# Mutating a nanobody against a secreted protein from Actinomycetes

The target was a secreted protein from Actinomycetes, or possibly one domain of it: MTVFAALGTAVASTAAPALADGDNSIKVTGVGPENVGVDYTCASNAGVVAIKALAGAPDADRPSASGAQSPVTCDGSPQSDVVVLTGAKLAKGQQVQVRVALVTGDDTVVSGYANVYTLG

The starting binder was a nanobody (VHH): QVQLVESGGALVQPGGSLRLSCAASGRTDGIVSVRWYRQAPGKEREWVAYISFRDGTILYEDSVKGRFTISRDDARNTVYLQMNSLKPEDTAVYYCAAKKLLLNKMYDYWGQGTQVTVSS

Structure prediction before any mutation:
Amino acid sequence: MTVFAALGTAVASTAAPALADGDNSIKVTGVGPENVGVDYTCASNAGVVAIKALAGAPDADRPSASGAQSPVTCDGSPQSDVVVLTGAKLAKGQQVQVRVALVTGDDTVVSGYANVYTLG
Amino acid sequence: QVQLVESGGALVQPGGSLRLSCAASGRTDGIVSVRWYRQAPGKEREWVAYISFRDGTILYEDSVKGRFTISRDDARNTVYLQMNSLKPEDTAVYYCAAKKLLLNKMYDYWGQGTQVTVSS
Repeated sequence: MTVFAALGTAVASTAAPALADGDNSIKVTGVGPENVGVDYTCASNAGVVAIKALAGAPDADRPSASGAQSPVTCDGSPQSDVVVLTGAKLAKGQQVQVRVALVTGDDTVVSGYANVYTLG
Repeated sequence: QVQLVESGGALVQPGGSLRLSCAASGRTDGIVSVRWYRQAPGKEREWVAYISFRDGTILYEDSVKGRFTISRDDARNTVYLQMNSLKPEDTAVYYCAAKKLLLNKMYDYWGQGTQVTVSS
């Protein structure tokens, strides 16, 4: 399983580890043709300003779709959000690797998550 | 266009109990989670409890674990916060907030708050 290099530190697998930093975490809760649902938590002092997402074929060197969601709510509480993807639409039945990350203003990844999905 | 109304706030003695209600009305389809927050005089608003409508996940801020319980009544479009073993430190205005997914965007809706006072 090839992991996209643009967003996270996760290495290729069918189940990828989440990158968490204390009170900061993110995971994918759903994948649609043009969007990714996430649950996240971030501390007010983590400097997180956005959620970024990449999607593409699991063995591809580069993503086929990407997006960012801002602003985010970082108050320590559990949050949900949607990242809209731009690029190639993901098709029903397609297997796709999705990477999401909580990022700072200079694109430093505070927490990341990656996994492989088959669109329903 | 979701309206949230909190109720149940009161003056109670330390060690007492209260149940807060957060009644939702209007276009409530698409609500994905509800949070309780509180704000004491001169302090920042802080998260207290969370319930996911998608998978039933329930989470609490550490200072209220074991004393507070969040629950949901789908038939009444109401979320409750049962508060037991109340302490003077729990004195605050309590707010509920709903997060709603609509057209690939997440929207937050807030109630007006209900006052809880714990005083010996």

The site centred on a target loop running through D75, S77 and P78 and the following strand, from Q79 to V84. Binder framework residues Y37 and W47 met the loop, while Y50 and L59 of CDR2 lay against its proline. CDR3 followed the strand and reached target N35. Numbering is sequential along each chain and follows no antibody scheme.

All structures and outcomes here were computed predictions, with no experimental confirmation. Each variant was made from, and compared with, the best design so far, called the parent.

## N104->V and D108->S

In the binder's CDR3, N104 hydrogen-bonded to target N35 and rested against V84, while D108 only grazed target T73. With both mutations, the modelled complex seemed far more loosely bound, and the starting design remained the parent. The variant could not be placed reliably. Valine cannot form the amide's hydrogen bond, which may have mattered, although a negative charge was removed too.

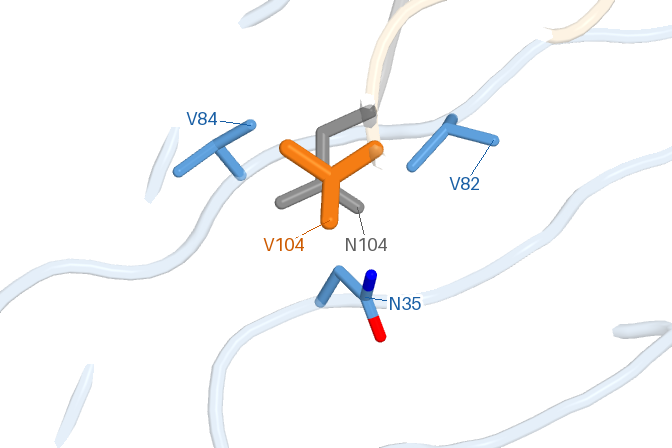
N104->V is shown with the old side chain gray, the new one orange, and target N35, V82 and V84 blue. The close-ups each come from a single predicted structure, whose polar contacts are dashed; the description keeps to bonds found in a majority of the models.

## Y50->M and M106->K

Binder Y50 lay against target P78, and binder M106 against target S80 and D81. The model said these mutations greatly weakened the interface, so they were dropped. No dependable pose emerged. Aromatic rings make good partners for proline, so losing one could have hurt, as could confining a charged lysine where methionine had fitted.

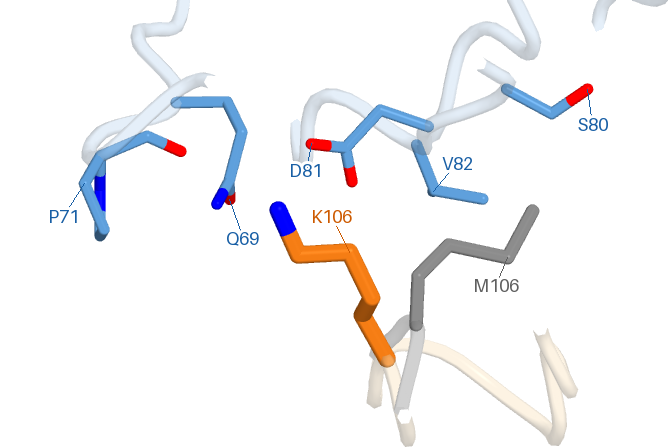
M106->K is overlaid on the parent's pose, near target S80, D81 and V82.

## I58->T and L59->V

In CDR2, I58 had no steady contact with the target, whereas L59 touched target P78. With these mutations in place, predicted binding was stronger, and this variant became the parent. V59 still met the proline, and binder W47 gained contact with target G76. A shorter side chain at 59 may have let the target loop settle closer, but an indirect effect of T58 was also possible.

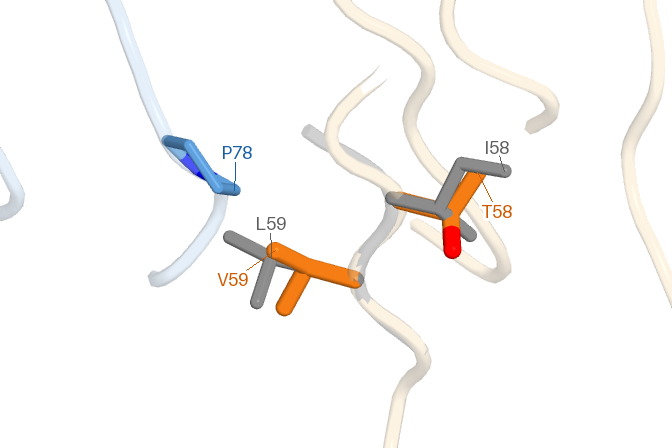
L59->V and I58->T are shown with target P78, the old binder overlaid on the new pose.

## R35->H and R54->H

In this parent, R35 of CDR1 hydrogen-bonded to the backbone of target P78, and R54 of CDR2 formed a salt bridge with target D39. With two histidines, the predicted complex seemed much looser, and the parent stayed. The pose was uncertain, but histidine, being shorter and mostly neutral, would probably struggle to replace either arginine.

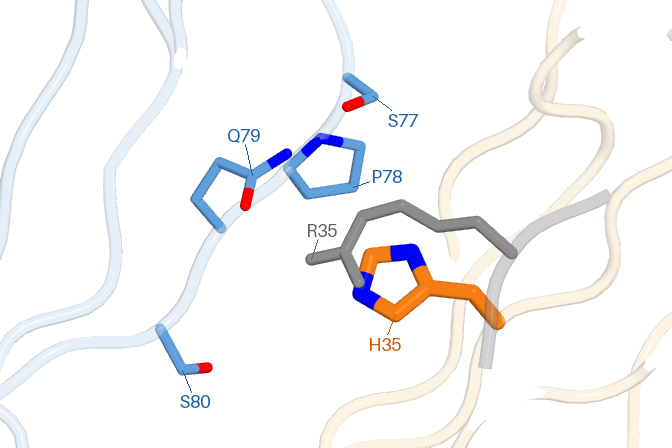
R35->H is shown beside target S77, P78, Q79 and S80.

## N104->M and M106->H

Binder N104 bonded to target N35 and touched V82 and V84, while binder M106 covered target S80 and D81. The model indicated a greatly weakened interface, and neither mutation was kept. No trustworthy contacts could be read. Exchanging a polar amide for a greasy chain, and a flexible chain for a polar ring, may have mismatched both spots.

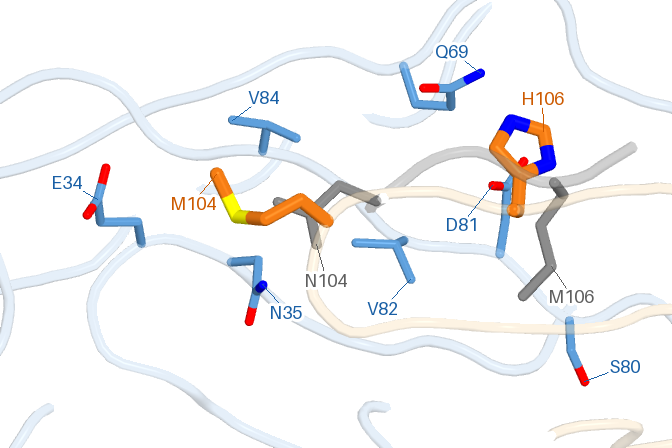
N104->M and M106->H are shown near target N35, S80, D81, V82 and V84.

## R54->G and K100->A

Binder R54 paired with target D39, while K100 in CDR3 had no lasting target contact. With glycine and alanine in place, expected binding was far weaker than for the parent, which was retained. The model found no convincing placement. The missing salt bridge was a plausible cause, though glycine could also have loosened CDR2, and both mutations removed positive charge near an acidic site.

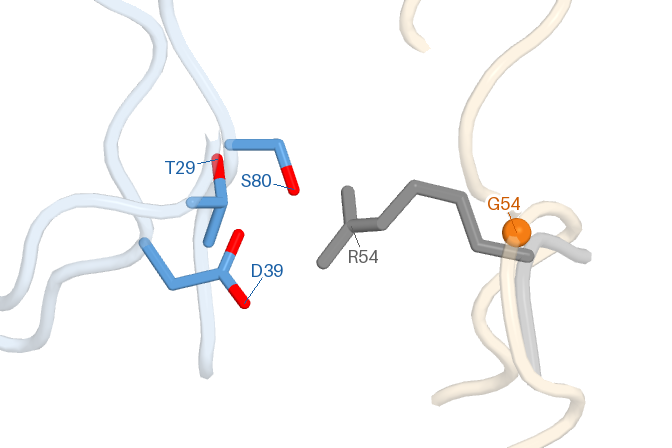
R54->G is shown with target T29, D39 and S80.

## V59->I and K99->R

Binder V59 touched target P78, and K99 in CDR3 hydrogen-bonded to target Q79. With these mutations, the modelled complex seemed about as tightly bound, so the parent was unchanged. I59 kept the proline contact. R99 lay against target S80, bonded to its backbone and formed a salt bridge with target D81. These interactions may simply have offset the lost bond to Q79.

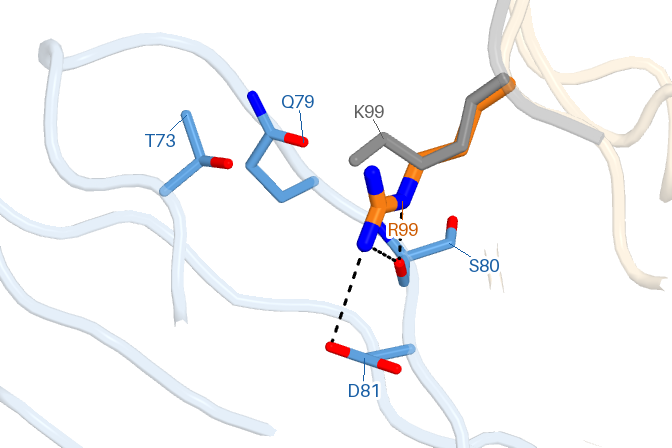
K99->R is shown among target T73, Q79, S80 and D81.

## T28->I and L103->N

Neither T28 in CDR1 nor L103 in CDR3 touched the target consistently. The model said the mutations strengthened the interface, and both were carried forward. Neither new residue made a steady contact, so the contacts did not explain the gain. An effect on the shapes of the binder's loops was conceivable.

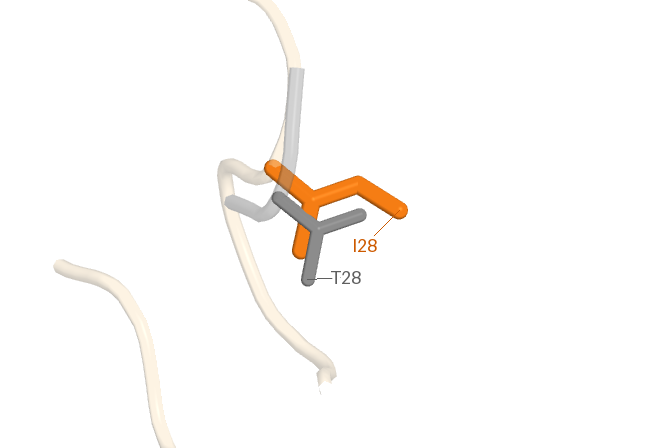
T28->I is shown with no target residue close enough to draw.

## L101->F and N104->V

In CDR3, L101 rested on target V82, and N104 engaged target N35 and V84. With both replaced, predicted binding was far weaker than for the parent, and the variant was discarded. Its pose was unresolved. Valine again removed the hydrogen-bonding group at 104, but the larger ring at 101 could also have contributed.

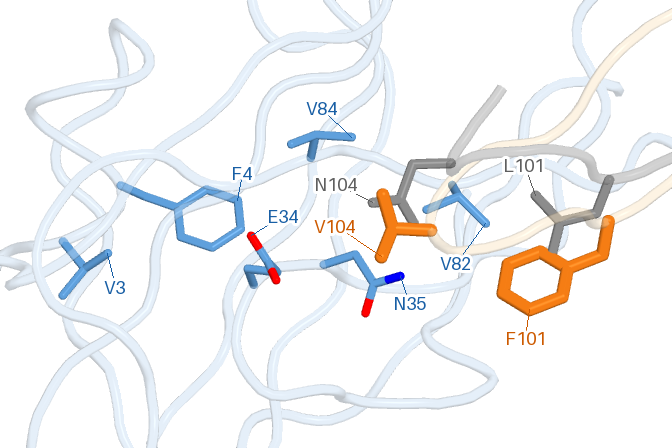
N104->V and L101->F are shown near target F4, N35, V82 and V84.

## Y50->F and N104->F

Binder Y50 contacted target P78, while binder N104 bonded to target N35 beside V84. With two phenylalanines, the computed complex seemed far more loosely bound, and the parent stood. There was no reliable geometry to inspect. Position 50 lost only a hydroxyl, so I suspected the more drastic change at 104, though the pair could not establish that.

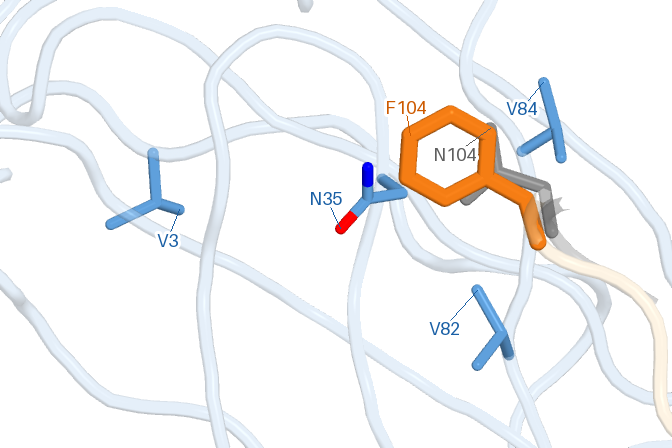
N104->F is shown with target V3, N35, V82 and V84.

## L101->Y and N104->L

Binder L101 leaned on target V82, and binder N104 spanned target N35 and V84. According to the model, these mutations weakened the interface, and the pair was dropped. Y101 kept the V82 contact and hydrogen-bonded to N35, while binder M106 also reached V82. L104 only brushed N35, V82 and V84. The tyrosine's new bond apparently did not make up for what asparagine had supplied.

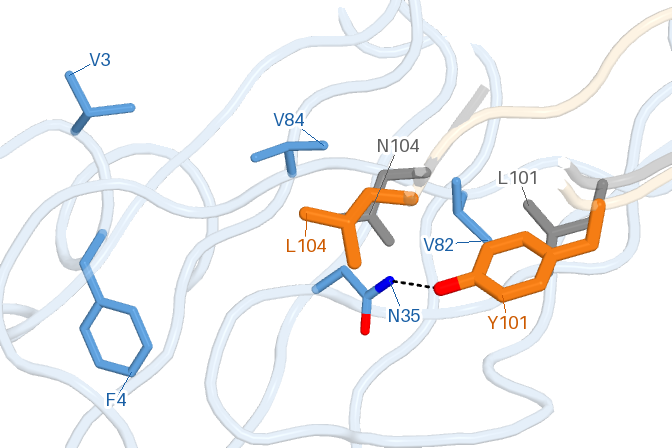
N104->L and L101->Y are shown beside target V3, F4, N35, V82 and V84.

## R35->L and M106->F

In this parent, binder R35 only skimmed target S77, P78 and Q79, while binder M106 lay over target S80 and D81. With the mutations in place, computed binding was much weaker, and neither was retained. The binder had no well-defined placement. A rigid phenyl ring may have fitted the strand poorly, or leucine may have been unsuited to the arginine's largely polar surroundings.

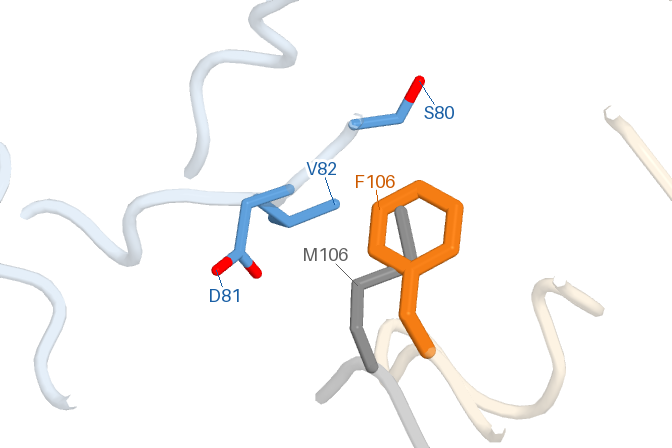
M106->F is shown against target S80, D81 and V82.

## L101->V and M106->H

Both binder residues lay along the target strand, L101 at V82 and M106 at S80 and D81. With valine and histidine, the predicted complex seemed far looser, leaving the parent in place. Without a credible pose, I could only infer that valine reached less far, or that histidine could not follow the surface as methionine had.

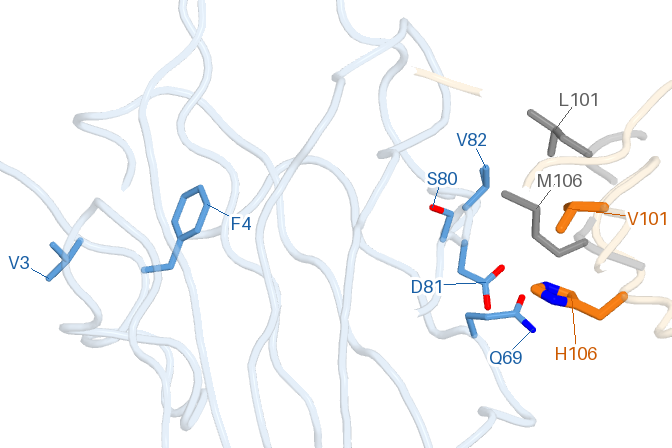
M106->H and L101->V are shown near target S80, D81 and V82.

## Y50->T and R54->Q

Binder Y50 met target P78, while binder R54 touched target T29 and paired with D39. The model said the mutations sharply weakened the interface, and they were set aside. No clear binding mode appeared. Threonine offers little surface to a proline and glutamine has no charge, so CDR2 may have lost its hold at both places.

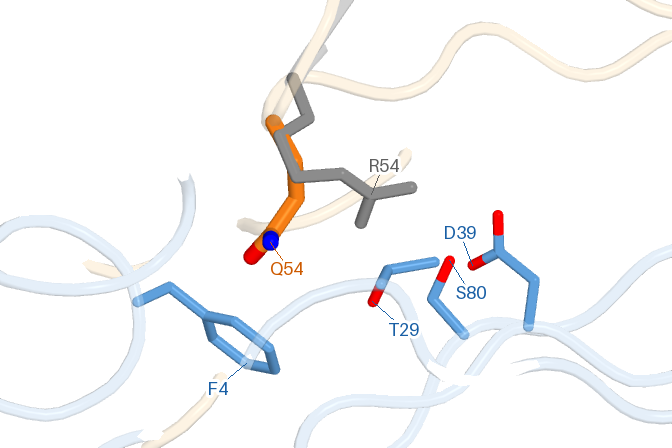
R54->Q is shown with target F4, T29, D39 and S80.

## K99->L and M106->L

Binder K99 donated a hydrogen bond to target Q79, and binder M106 contacted target S80 and D81. With two leucines in place, predicted binding was far weaker than for the parent, which was kept. The placement was doubtful. Leucine could not supply lysine's bond, and its branched shape may have been a poor substitute for methionine despite their similar hydrophobicity.

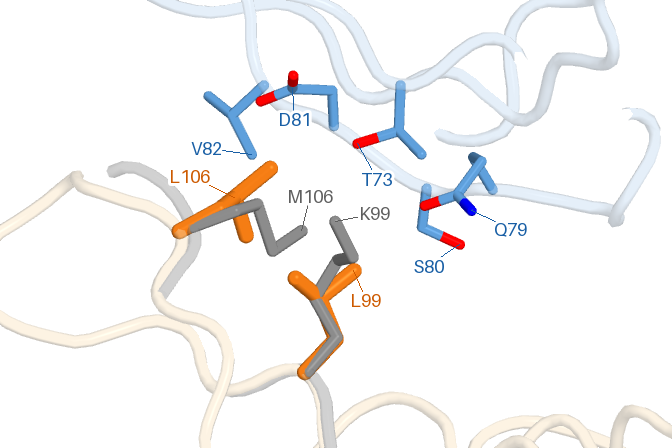
M106->L and K99->L are overlaid on the parent's pose, beside target Q79, S80 and D81.

## R35->S and K99->T

Binder R35 lightly touched target S77 through Q79, and binder K99 bonded to that same glutamine. With both shortened, the modelled complex seemed much more loosely bound, and the variant was dropped. Its orientation could not be trusted. Small hydroxyl side chains remain polar, but probably lacked the reach or charge of the originals.

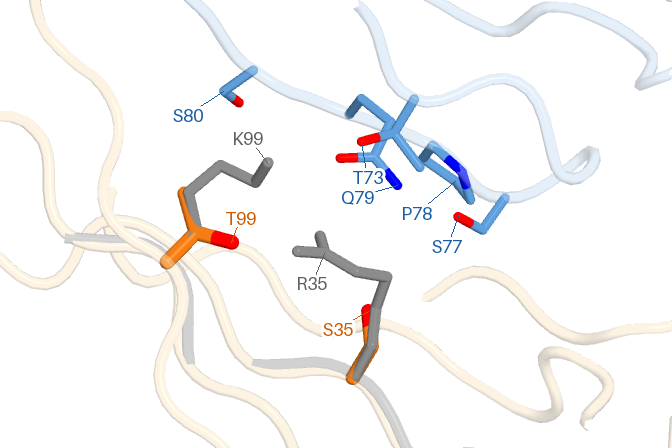
K99->T and R35->S are overlaid on the parent's pose, near target S77, P78 and Q79.

## K100->R and N104->G

Binder K100 had no steady target partner, whereas binder N104 bonded to target N35 and touched V84. The model reported a greatly weakened interface, so the parent remained. R100 found no partner either, and G104 only grazed N35 and V82, although binder W47 gained contact with target D75. Losing the asparagine's bond and packing seemed the likelier cause, perhaps along with added loop flexibility.

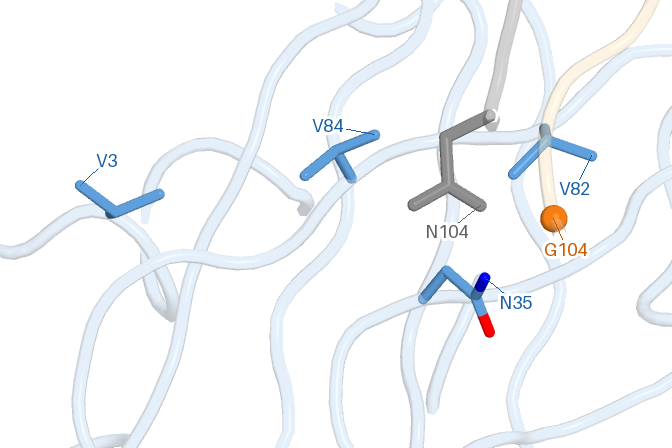
N104->G is shown near target V3, N35, V82 and V84.

## K100->R and L101->Y

Binder K100 made no persistent target contact, and its neighbour L101 rested on target V82. With these mutations in place, predicted binding was stronger than for the parent, and both were kept. R100 still lacked a steady contact, and Y101 stayed against V82. The ring may have covered the valine better, or arginine may have acted indirectly. Each mutation had earlier fared poorly alongside a replacement of binder N104, suggesting that the asparagine's loss drove those results.

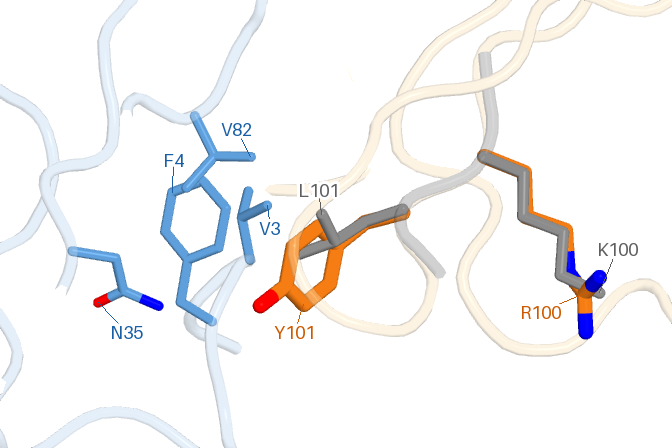
L101->Y and K100->R are shown with target V3, F4, N35 and V82.

## The resulting design and the target's preferences

The best design carried T28->I, I58->T, L59->V, K100->R, L101->Y and L103->N: QVQLVESGGALVQPGGSLRLSCAASGRIDGIVSVRWYRQAPGKEREWVAYISFRDGTTVYEDSVKGRFTISRDDARNTVYLQMNSLKPEDTAVYYCAAKRYLNNKMYDYWGQGTQVTVSS

Its predicted binding was far better than that of the starting design, although the modelled interface was only moderately confident.

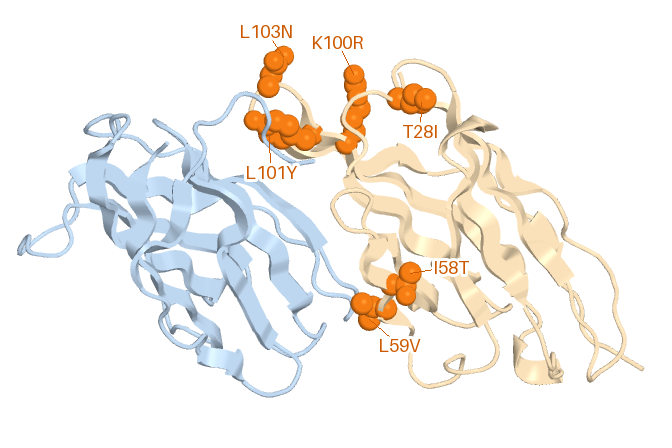
The final complex is shown with the target pale blue, the binder pale orange, and side chains that differ from the start as orange spheres.

At the target loop, the predictions favored an aromatic and aliphatic cradle, with binder W47, Y50 and V59 around target P78. Binder Y37 hydrogen-bonded to target D75 and S77, and W47 to the backbone of target G76, though neither framework residue was varied.

Along the target strand, they favored a long, positive side chain at binder 99, flexible methionine at 106 over target S80 and D81, and tyrosine or leucine at 101 against target V82. Specific polar partners completed the interface: binder R54 paired with target D39 and bonded to S80, while binder N104 bonded to target N35 and touched V84.

The predictions disfavored every variant that replaced binder R35, Y50, R54, N104 or M106, though paired mutations left individual blame uncertain. In particular, they argued against hydrophobic residues or glycine at 104, rings, branching or charge at 106, and shorter, neutral residues at 35, 54 and 99. They favored keeping those side chains and adjusting the positions around them.